User: Which surface does the binder cover on this target, an MmcQ/YjbR family DNA-binding protein from Algimonas?

Target sequence: MSVNTTTSDAHVHTVAIALTSAFMTEQWMGSHVYKVGDAERFKMFAILSPGQSKLTLKTASPDIADLLIQAGVAERNAHLPRGGWVALKLDLLSPDDVSERLTASHALVAATLPKVIQKKFGLD

Starting minibinder, 74 residues: QLKISKKVLKKAKKLHKKFLRKLDDDDDDDDDDDDVDEGDDSEDDQIVIKFMKQFKNDKDGIDYAWSEFKDMAQ

Modelled complex:
Amino acid sequence: MSVNTTTSDAHVHTVAIALTSAFMTEQWMGSHVYKVGDAERFKMFAILSPGQSKLTLKTASPDIADLLIQAGVAERNAHLPRGGWVALKLDLLSPDDVSERLTASHALVAATLPKVIQKKFGLD
Amino acid sequence: QLKISKKVLKKAKKLHKKFLRKLDDDDDDDDDDDDVDEGDDSEDDQIVIKFMKQFKNDKDGIDYAWSEFKDMAQ
Repeated sequence: MSVNTTTSDAHVHTVAIALTSAFMTEQWMGSHVYKVGDAERFKMFAILSPGQSKLTLKTASPDIADLLIQAGVAERNAHLPRGGWVALKLDLLSPDDVSERLTASHALVAATLPKVIQKKFGLD
Repeated sequence: QLKISKKVLKKAKKLHKKFLRKLDDDDDDDDDDDDVDEGDDSEDDQIVIKFMKQFKNDKDGIDYAWSEFKDMAQ
């Protein structure tokens, strides 16, 4: 493997939409917003800015977010300044690392959906 | 290209505060800010309002949507 620290936008998309009850909407600014739940009741768990090598997602705590930022592989997203959200630098992270972070963000966000929705889609 | 008027930005700001308040307390007694305006705004205005409403159940999504509109208005 000649390059193991770079993750493509396509890899992010493929992994994110394969997660349970996940879907994507494209916004006017070109951002791809990945959501968990259904069209009537959902929460976002990741935001991809195509061509910018940045993926915003939720981490388990502000401490984990701080560690990623101190390591230089993430930065704060000014639109989501609290709650353990970070913007991962895709050009500094391997596809396996990004897949793990997407999976964790999806699980964290899914746990905040109403319990009836979690049971309906097997998100518990 | 999407154009953001000051009127639409003000409406988006009001929706942002309204949706956050609803999610924080489950209390909704603010009925006067629903002076409906169907068909009297531009098509772009209605699209922006619909965009804000799609995140109404997601506190982080509401913040994200508002920040997107602030950036577009620069």

Advisor: The site spans strands bearing the target's Q27, W28, K35, F42, M44, I47, K58 and W85, and loops bearing R41, H79 and L80, among others. Every structure and outcome here is a model's prediction, plausible but unchecked by experiment.

User: The starting design is the parent sequence for now, and has no reliable pose from which to read contacts. After Y64F, in the binder's third helix, does it attach better?

Advisor: No, it is predicted to attach about as before. Removing the hydroxyl leaves the pose unresolved, and the parent sequence stays.

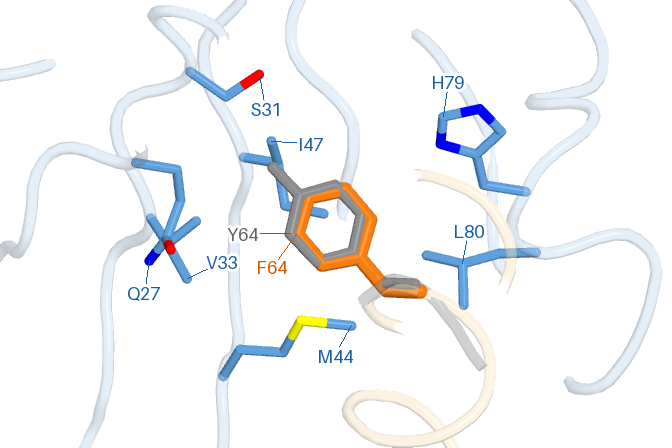
Y64F, with the old side chain gray, the new one orange and target residues, including M44, I47, H79 and L80, blue. Here and below, any dashes link polar atoms that lie close in one sampled model; the discussion ignores those that don't recur across predictions.

User: Claim: a variant with L2H near the binder's N-terminus and G61D in its third helix binds about as well as the parent sequence. True or false?

Advisor: False; it is predicted to bind worse. With no dependable pose, contacts cannot explain why.

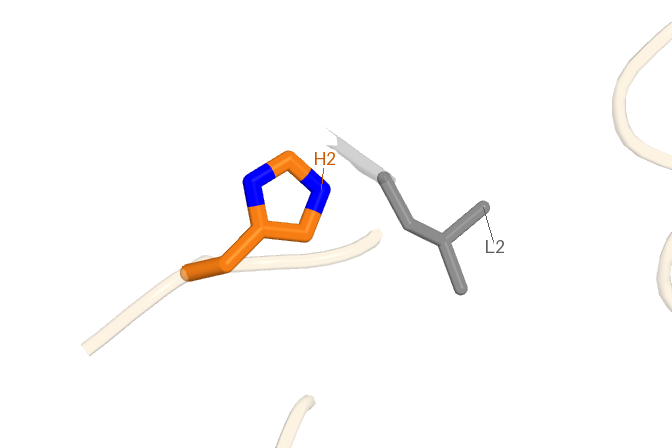
L2H, with the old binder laid onto the new pose and no target residue near enough to draw.

User: How does binding change with F51W in the binder's second helix, D58W in the following loop and G61F?

Advisor: The trio erodes predicted binding. All three add bulk, but the pose remains uncertain and none can be singled out.

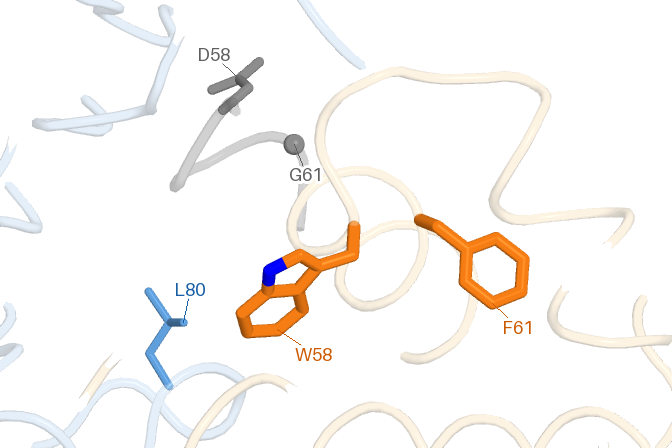
D58W and G61F with the target's L80, the old binder laid onto the new pose.

User: With L2T alone, does the binder become less sticky?

Advisor: No, it is modelled as about equally sticky. This small polar residue brings no trustworthy pose either.

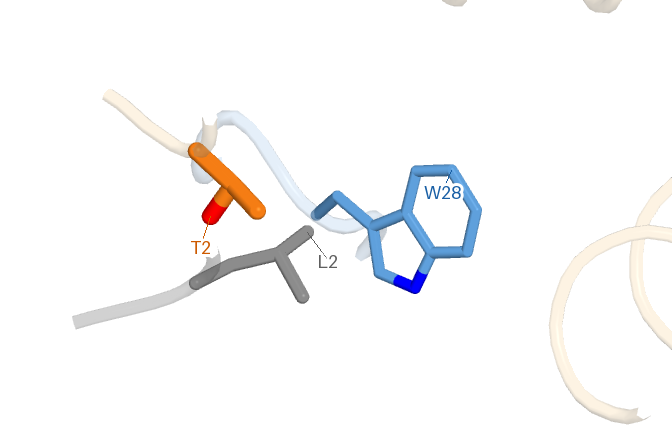
L2T with the target's W28.

User: Does binding get worse or better with D58E and D63E, in the binder's loop and third helix?

Advisor: Worse, the model suggests. Both keep their charge and lengthen by one carbon, but without a settled pose the cause is unclear.

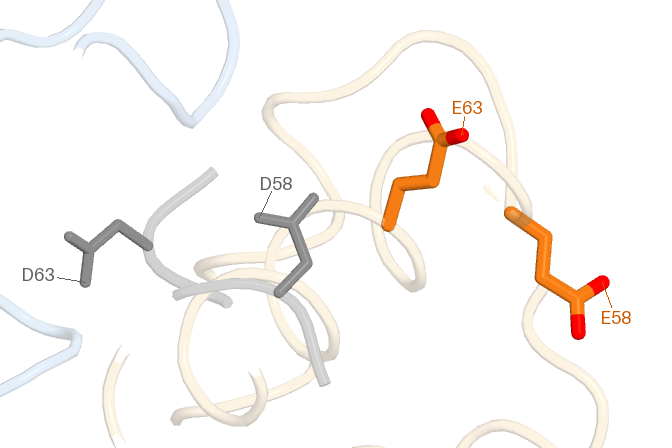
D58E and D63E, with the old binder laid onto the new pose and no target residue within drawing range.

User: After F51T, in the second helix, does the binder attach better?

Advisor: Yes, it is predicted to attach far better, and a credible pose appears. T51 only grazes the target's Q27 and W28, so the gain probably comes from removing a ring that obstructs docking. That fits the earlier variant carrying the even larger W51. This becomes the parent sequence.

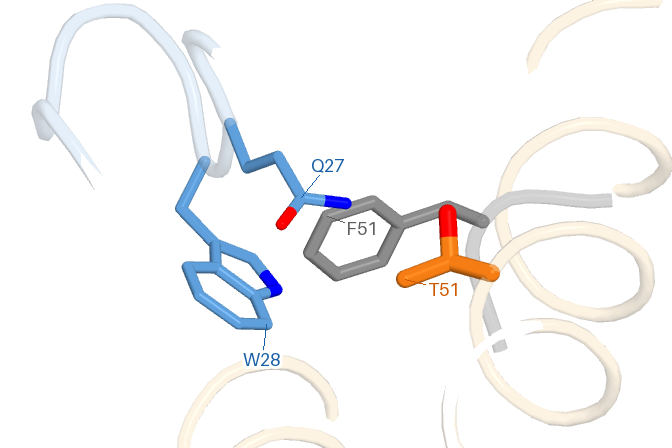
F51T with the target's Q27 and W28.

User: The binder's loop residue N57 rests against the target's R41. Claim: the N57D variant binds about as well as the parent sequence. True or false?

Advisor: False; its predicted binding is worse, although D57 forms a salt bridge with R41. An exposed ion pair may not repay the cost of shedding water, especially on so acidic a binder. Asparagine stays.

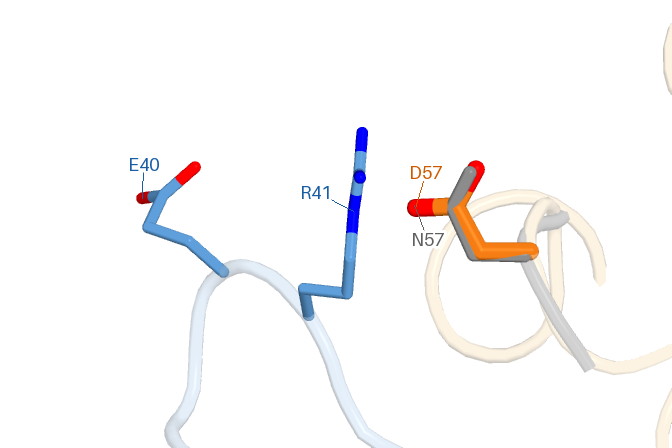
N57D with the target's E40 and R41.

User: The binder's F55, in the second helix, packs against the target's Q27, W28, K35 and F42. Its Y64 touches the target's W28, M44, I47, H79 and L80, and its E68 touches W28 and H79. What do F55Y, Y64F and E68M do together?

Advisor: They boost predicted binding, and all three join the parent sequence. Y55 gains a hydrogen bond to the target's Q27 and keeps its packing, except against W28, which the binder's M72 also leaves. F64 and M68 keep the same partners, and being less polar they plausibly suit that largely hydrophobic patch. The credit cannot be divided, since Y64F alone appears only in a design without a reliable pose.

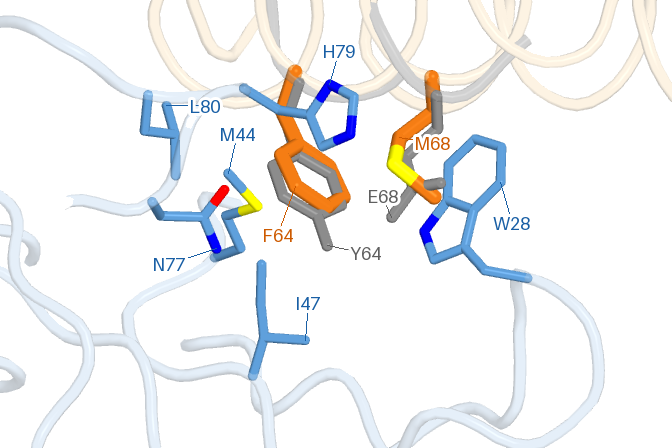
Y64F and E68M with the target's W28, M44, I47, N77, H79 and L80.

User: With N57G, which removes the side chain lying against the target's R41, does the binder become less sticky?

Advisor: Yes, less sticky in the model. G57 merely brushes the target's K43, and a new hydrogen bond from the binder's D71 to the target's H79 does not compensate. Given the aspartate result too, this position seems to prefer a neutral side chain against R41. N57 stays.

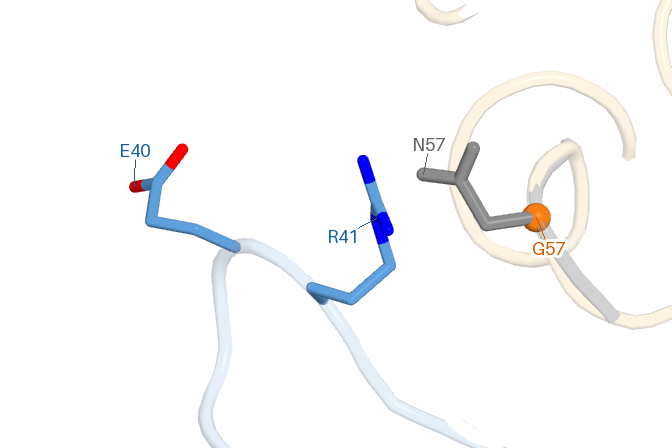
N57G with the target's E40 and R41.

User: The binder's Y55 hydrogen-bonds to the target's Q27 and packs against Q27, K35 and F42. Is binding worse or better with Y55L?

Advisor: Far worse, by prediction. L55 touches only the target's F42, and the binder's Q54 also loses its hydrogen bond to Q27. Leucine probably lacks the reach and flat face to span these residues, so tyrosine stays.

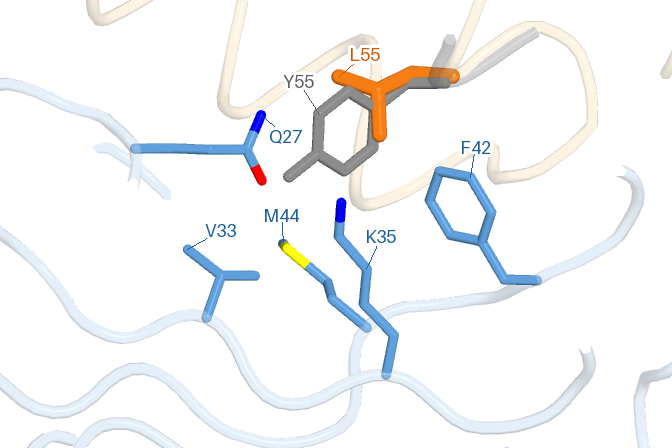
Y55L with the target's Q27, V33, K35, F42 and M44.

User: The binder's Q54 hydrogen-bonds to the target's Q27. In its third helix, D71 leans on the target's H79 and M72 grazes W28. After Q54F, D71E and M72Y, does it attach better?

Advisor: No, it is expected to attach less well, and the variant is dropped. On the target, F54 packs against Q27 and F42, E71 hydrogen-bonds to H79, Y72 meets W28, and Y55 gains contacts with W28 and K35. However, the hydrogen bond from position 54 is gone, as is the binder's F69 contact with W28. Those losses may outweigh the gains, though no substitution is isolated.

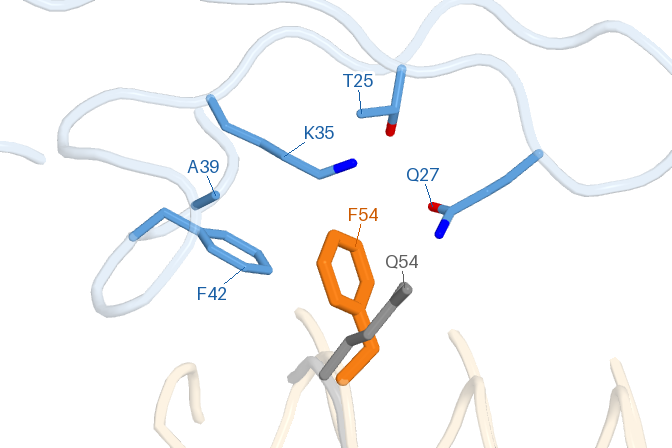
Q54F with the target's T25, Q27, K35, A39 and F42.

User: The binder's F64 sits among the target's W28, M44, I47, H79 and L80, and its neighbor A65 touches W28. Claim: the variant with F64L and A65P binds about as well as the parent sequence. True or false?

Advisor: False; it is predicted to bind far worse, and no longer has a reliable pose. Leucine may underfill the patch, and proline may disrupt the third helix. Either could be responsible, and neither is kept.

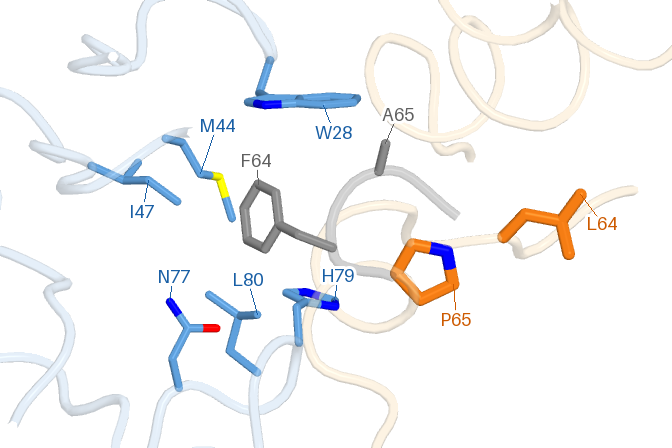
F64L and A65P with the target's W28, M44, I47, N77, H79 and L80, the variant laid onto the earlier design's pose.

User: How does Y55V, replacing the ring that lies against the target's Q27, K35 and F42, change binding?

Advisor: It sharply erodes computed binding, so Y55 stays. V55 touches only the target's W28. The binder's Q54 and N57 find new hydrogen bonds involving backbone, but Q54's bond to the target's Q27, D60's salt bridge to the target's K58 and F69's contact with W28 all disappear. As with leucine, a smaller aliphatic residue seems unable to hold the interface in place.

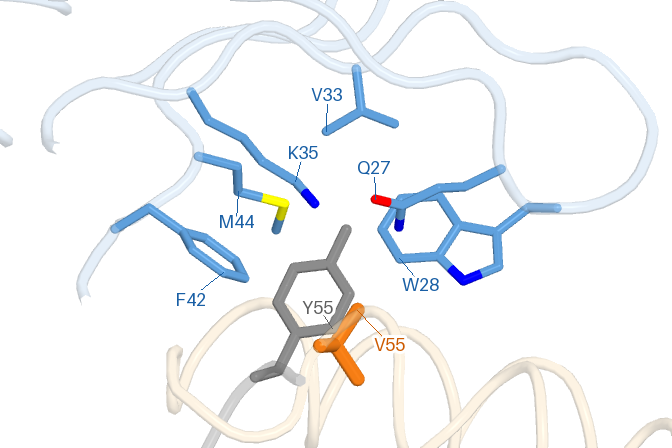
Y55V with the target's Q27, W28, V33, K35, F42 and M44.

User: The binder's A65 and F69, a helical turn apart, both lie against the target's W28. With A65V and F69Q, does it become less sticky?

Advisor: Yes, much less sticky in the prediction, so both are dropped. V65 still touches W28, but Q69 hardly does, and the binder's T51 loses its contact there. New W28 contacts from the binder's Y55 and M72, and a bond from Y55 to the target's K35, do not make up for it. Losing the ring, crowding by valine, or both may spoil the fit around the tryptophan.

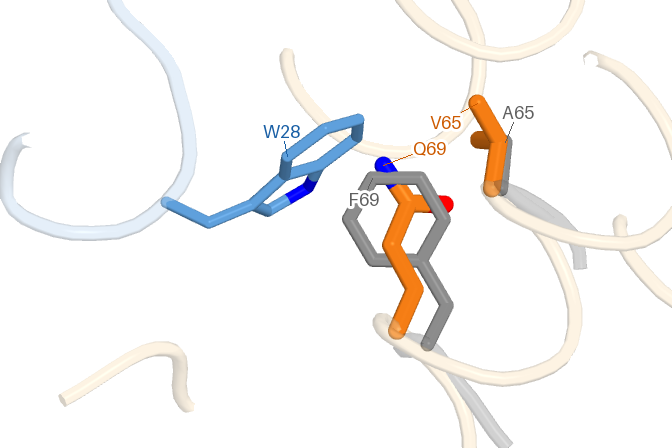
A65V and F69Q with the target's W28.

User: The binder's Q54 hydrogen-bonds to the target's Q27, while its loop residue K56 has no lasting contact. Is binding worse or better with Q54E and K56R?

Advisor: Better, according to the model, and both enter the parent sequence. E54 keeps the bond to the target's Q27, adds a salt bridge to K35 and packs against F42. R56 only skims the target's E40. The contacts point toward glutamate as the main contributor, but neither substitution appears alone.

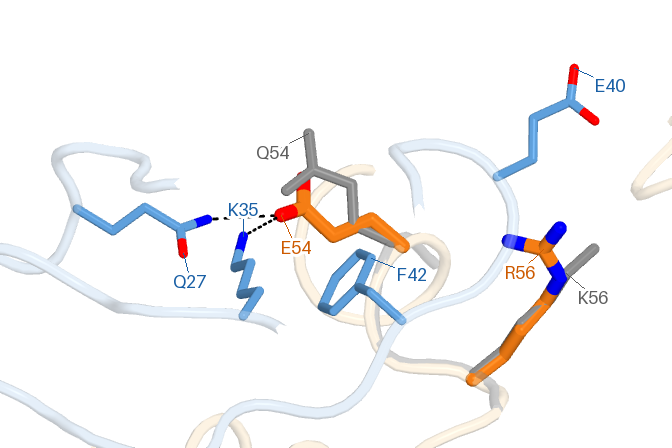
Q54E and K56R with the target's Q27, K35, E40 and F42.

User: H16 and D24, in the binder's first helix, make no persistent contact with the target. After H16R and D24A, does it attach better?

Advisor: No, predicted attachment is about as before. Both positions stay off the interface, which probably explains it, although the binder's R56 gains a hydrogen bond to the backbone of the target's E40. The parent sequence is unchanged.

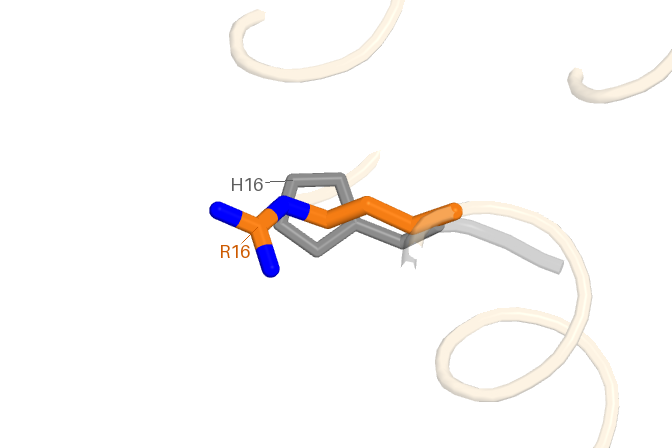
H16R, with no target residue near enough to draw.

User: The binder's D28 is in a loop with no regular target contact, and its N57 rests on the target's R41. Claim: D28E with N57G binds about as well as the parent sequence. True or false?

Advisor: False; modelled binding is worse, and the variant is dropped. E28 makes no lasting contact, and G57 just grazes the target's R41 and K43. The binder's E54 loses its bond to the target's Q27, while its M72 picks up the target's M29. Glycine is the likelier cause, since it also weakens predicted binding alone.

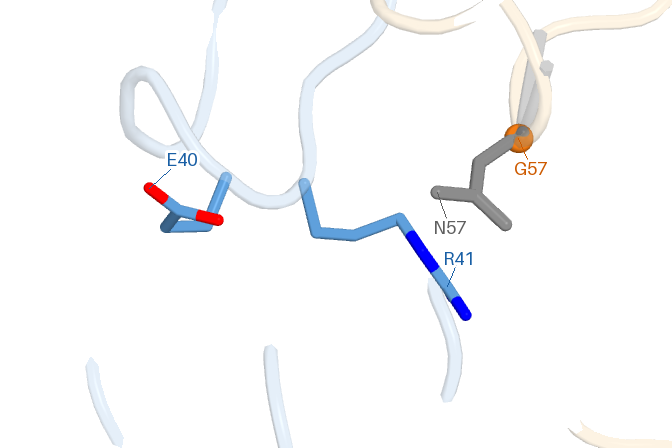
N57G with the target's E40 and R41.

User: The binder's K6 and K17, in the first helix, and D28 have no stable target contacts. What do K6R, K17R and D28P do?

Advisor: They leave predicted binding essentially as is. The new residues also stay clear of the target, presumably why they matter little, and they are not carried forward.

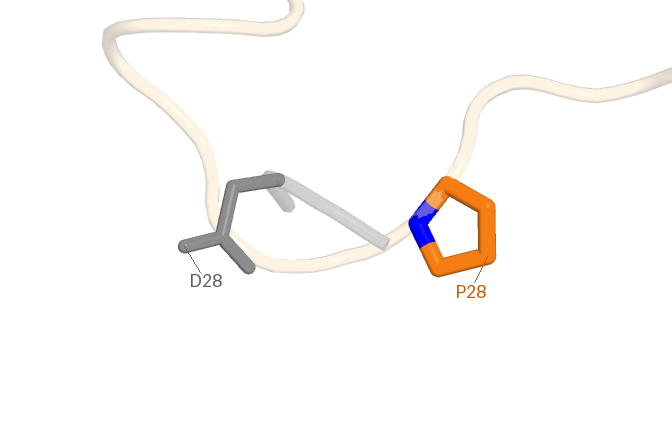
D28P, with the old binder laid onto the new pose and no target residue close enough to show.

User: Which design is best overall?

Advisor: The one carrying F51T, Q54E, F55Y, K56R, Y64F and E68M. It is predicted to bind far better than the start, with a well-defined interface.

Final sequence: QLKISKKVLKKAKKLHKKFLRKLDDDDDDDDDDDDVDEGDDSEDDQIVIKTMKEYRNDKDGIDFAWSMFKDMAQ

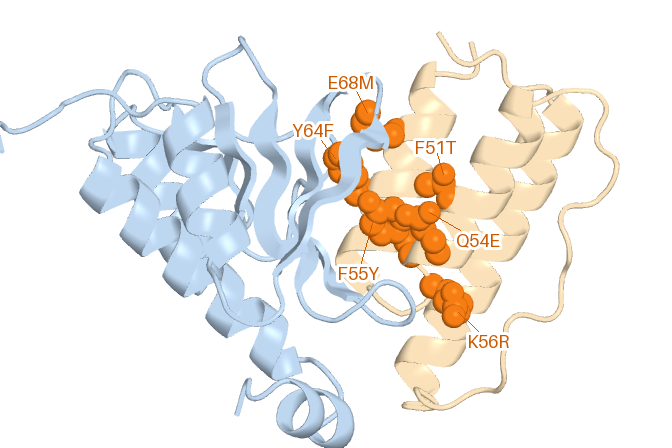
The whole final complex, with the target pale blue, the binder pale orange and side chains that differ from the start as orange spheres.

User: What does this target want from a binder?

Advisor: The predictions favor nonpolar side chains around the target's W28. The binder's F64 spans W28, M44, I47, H79 and L80, with A65, M68 and F69 alongside and a small threonine at 51.

At the target's Q27, K35 and F42, they favor tyrosine at binder position 55, for packing and a hydrogen bond, beside glutamate at 54, which pairs with K35. The binder's loop does best with neutral N57 against the target's R41. Further contacts, not probed singly, run from the binder's D58 to the target's K43 and M44, from D60 to K58 and W85, and from S67 and D71 to H79.

The predictions disfavor a bulky ring at binder position 51, leucine or valine at 55, and glycine or aspartate at 57. They also disfavor the pairs F64L with A65P and A65V with F69Q, while the changes tried in the first helix make little difference. An added salt bridge or hydrogen bond is no guarantee of stronger predicted binding, particularly when existing contacts give way.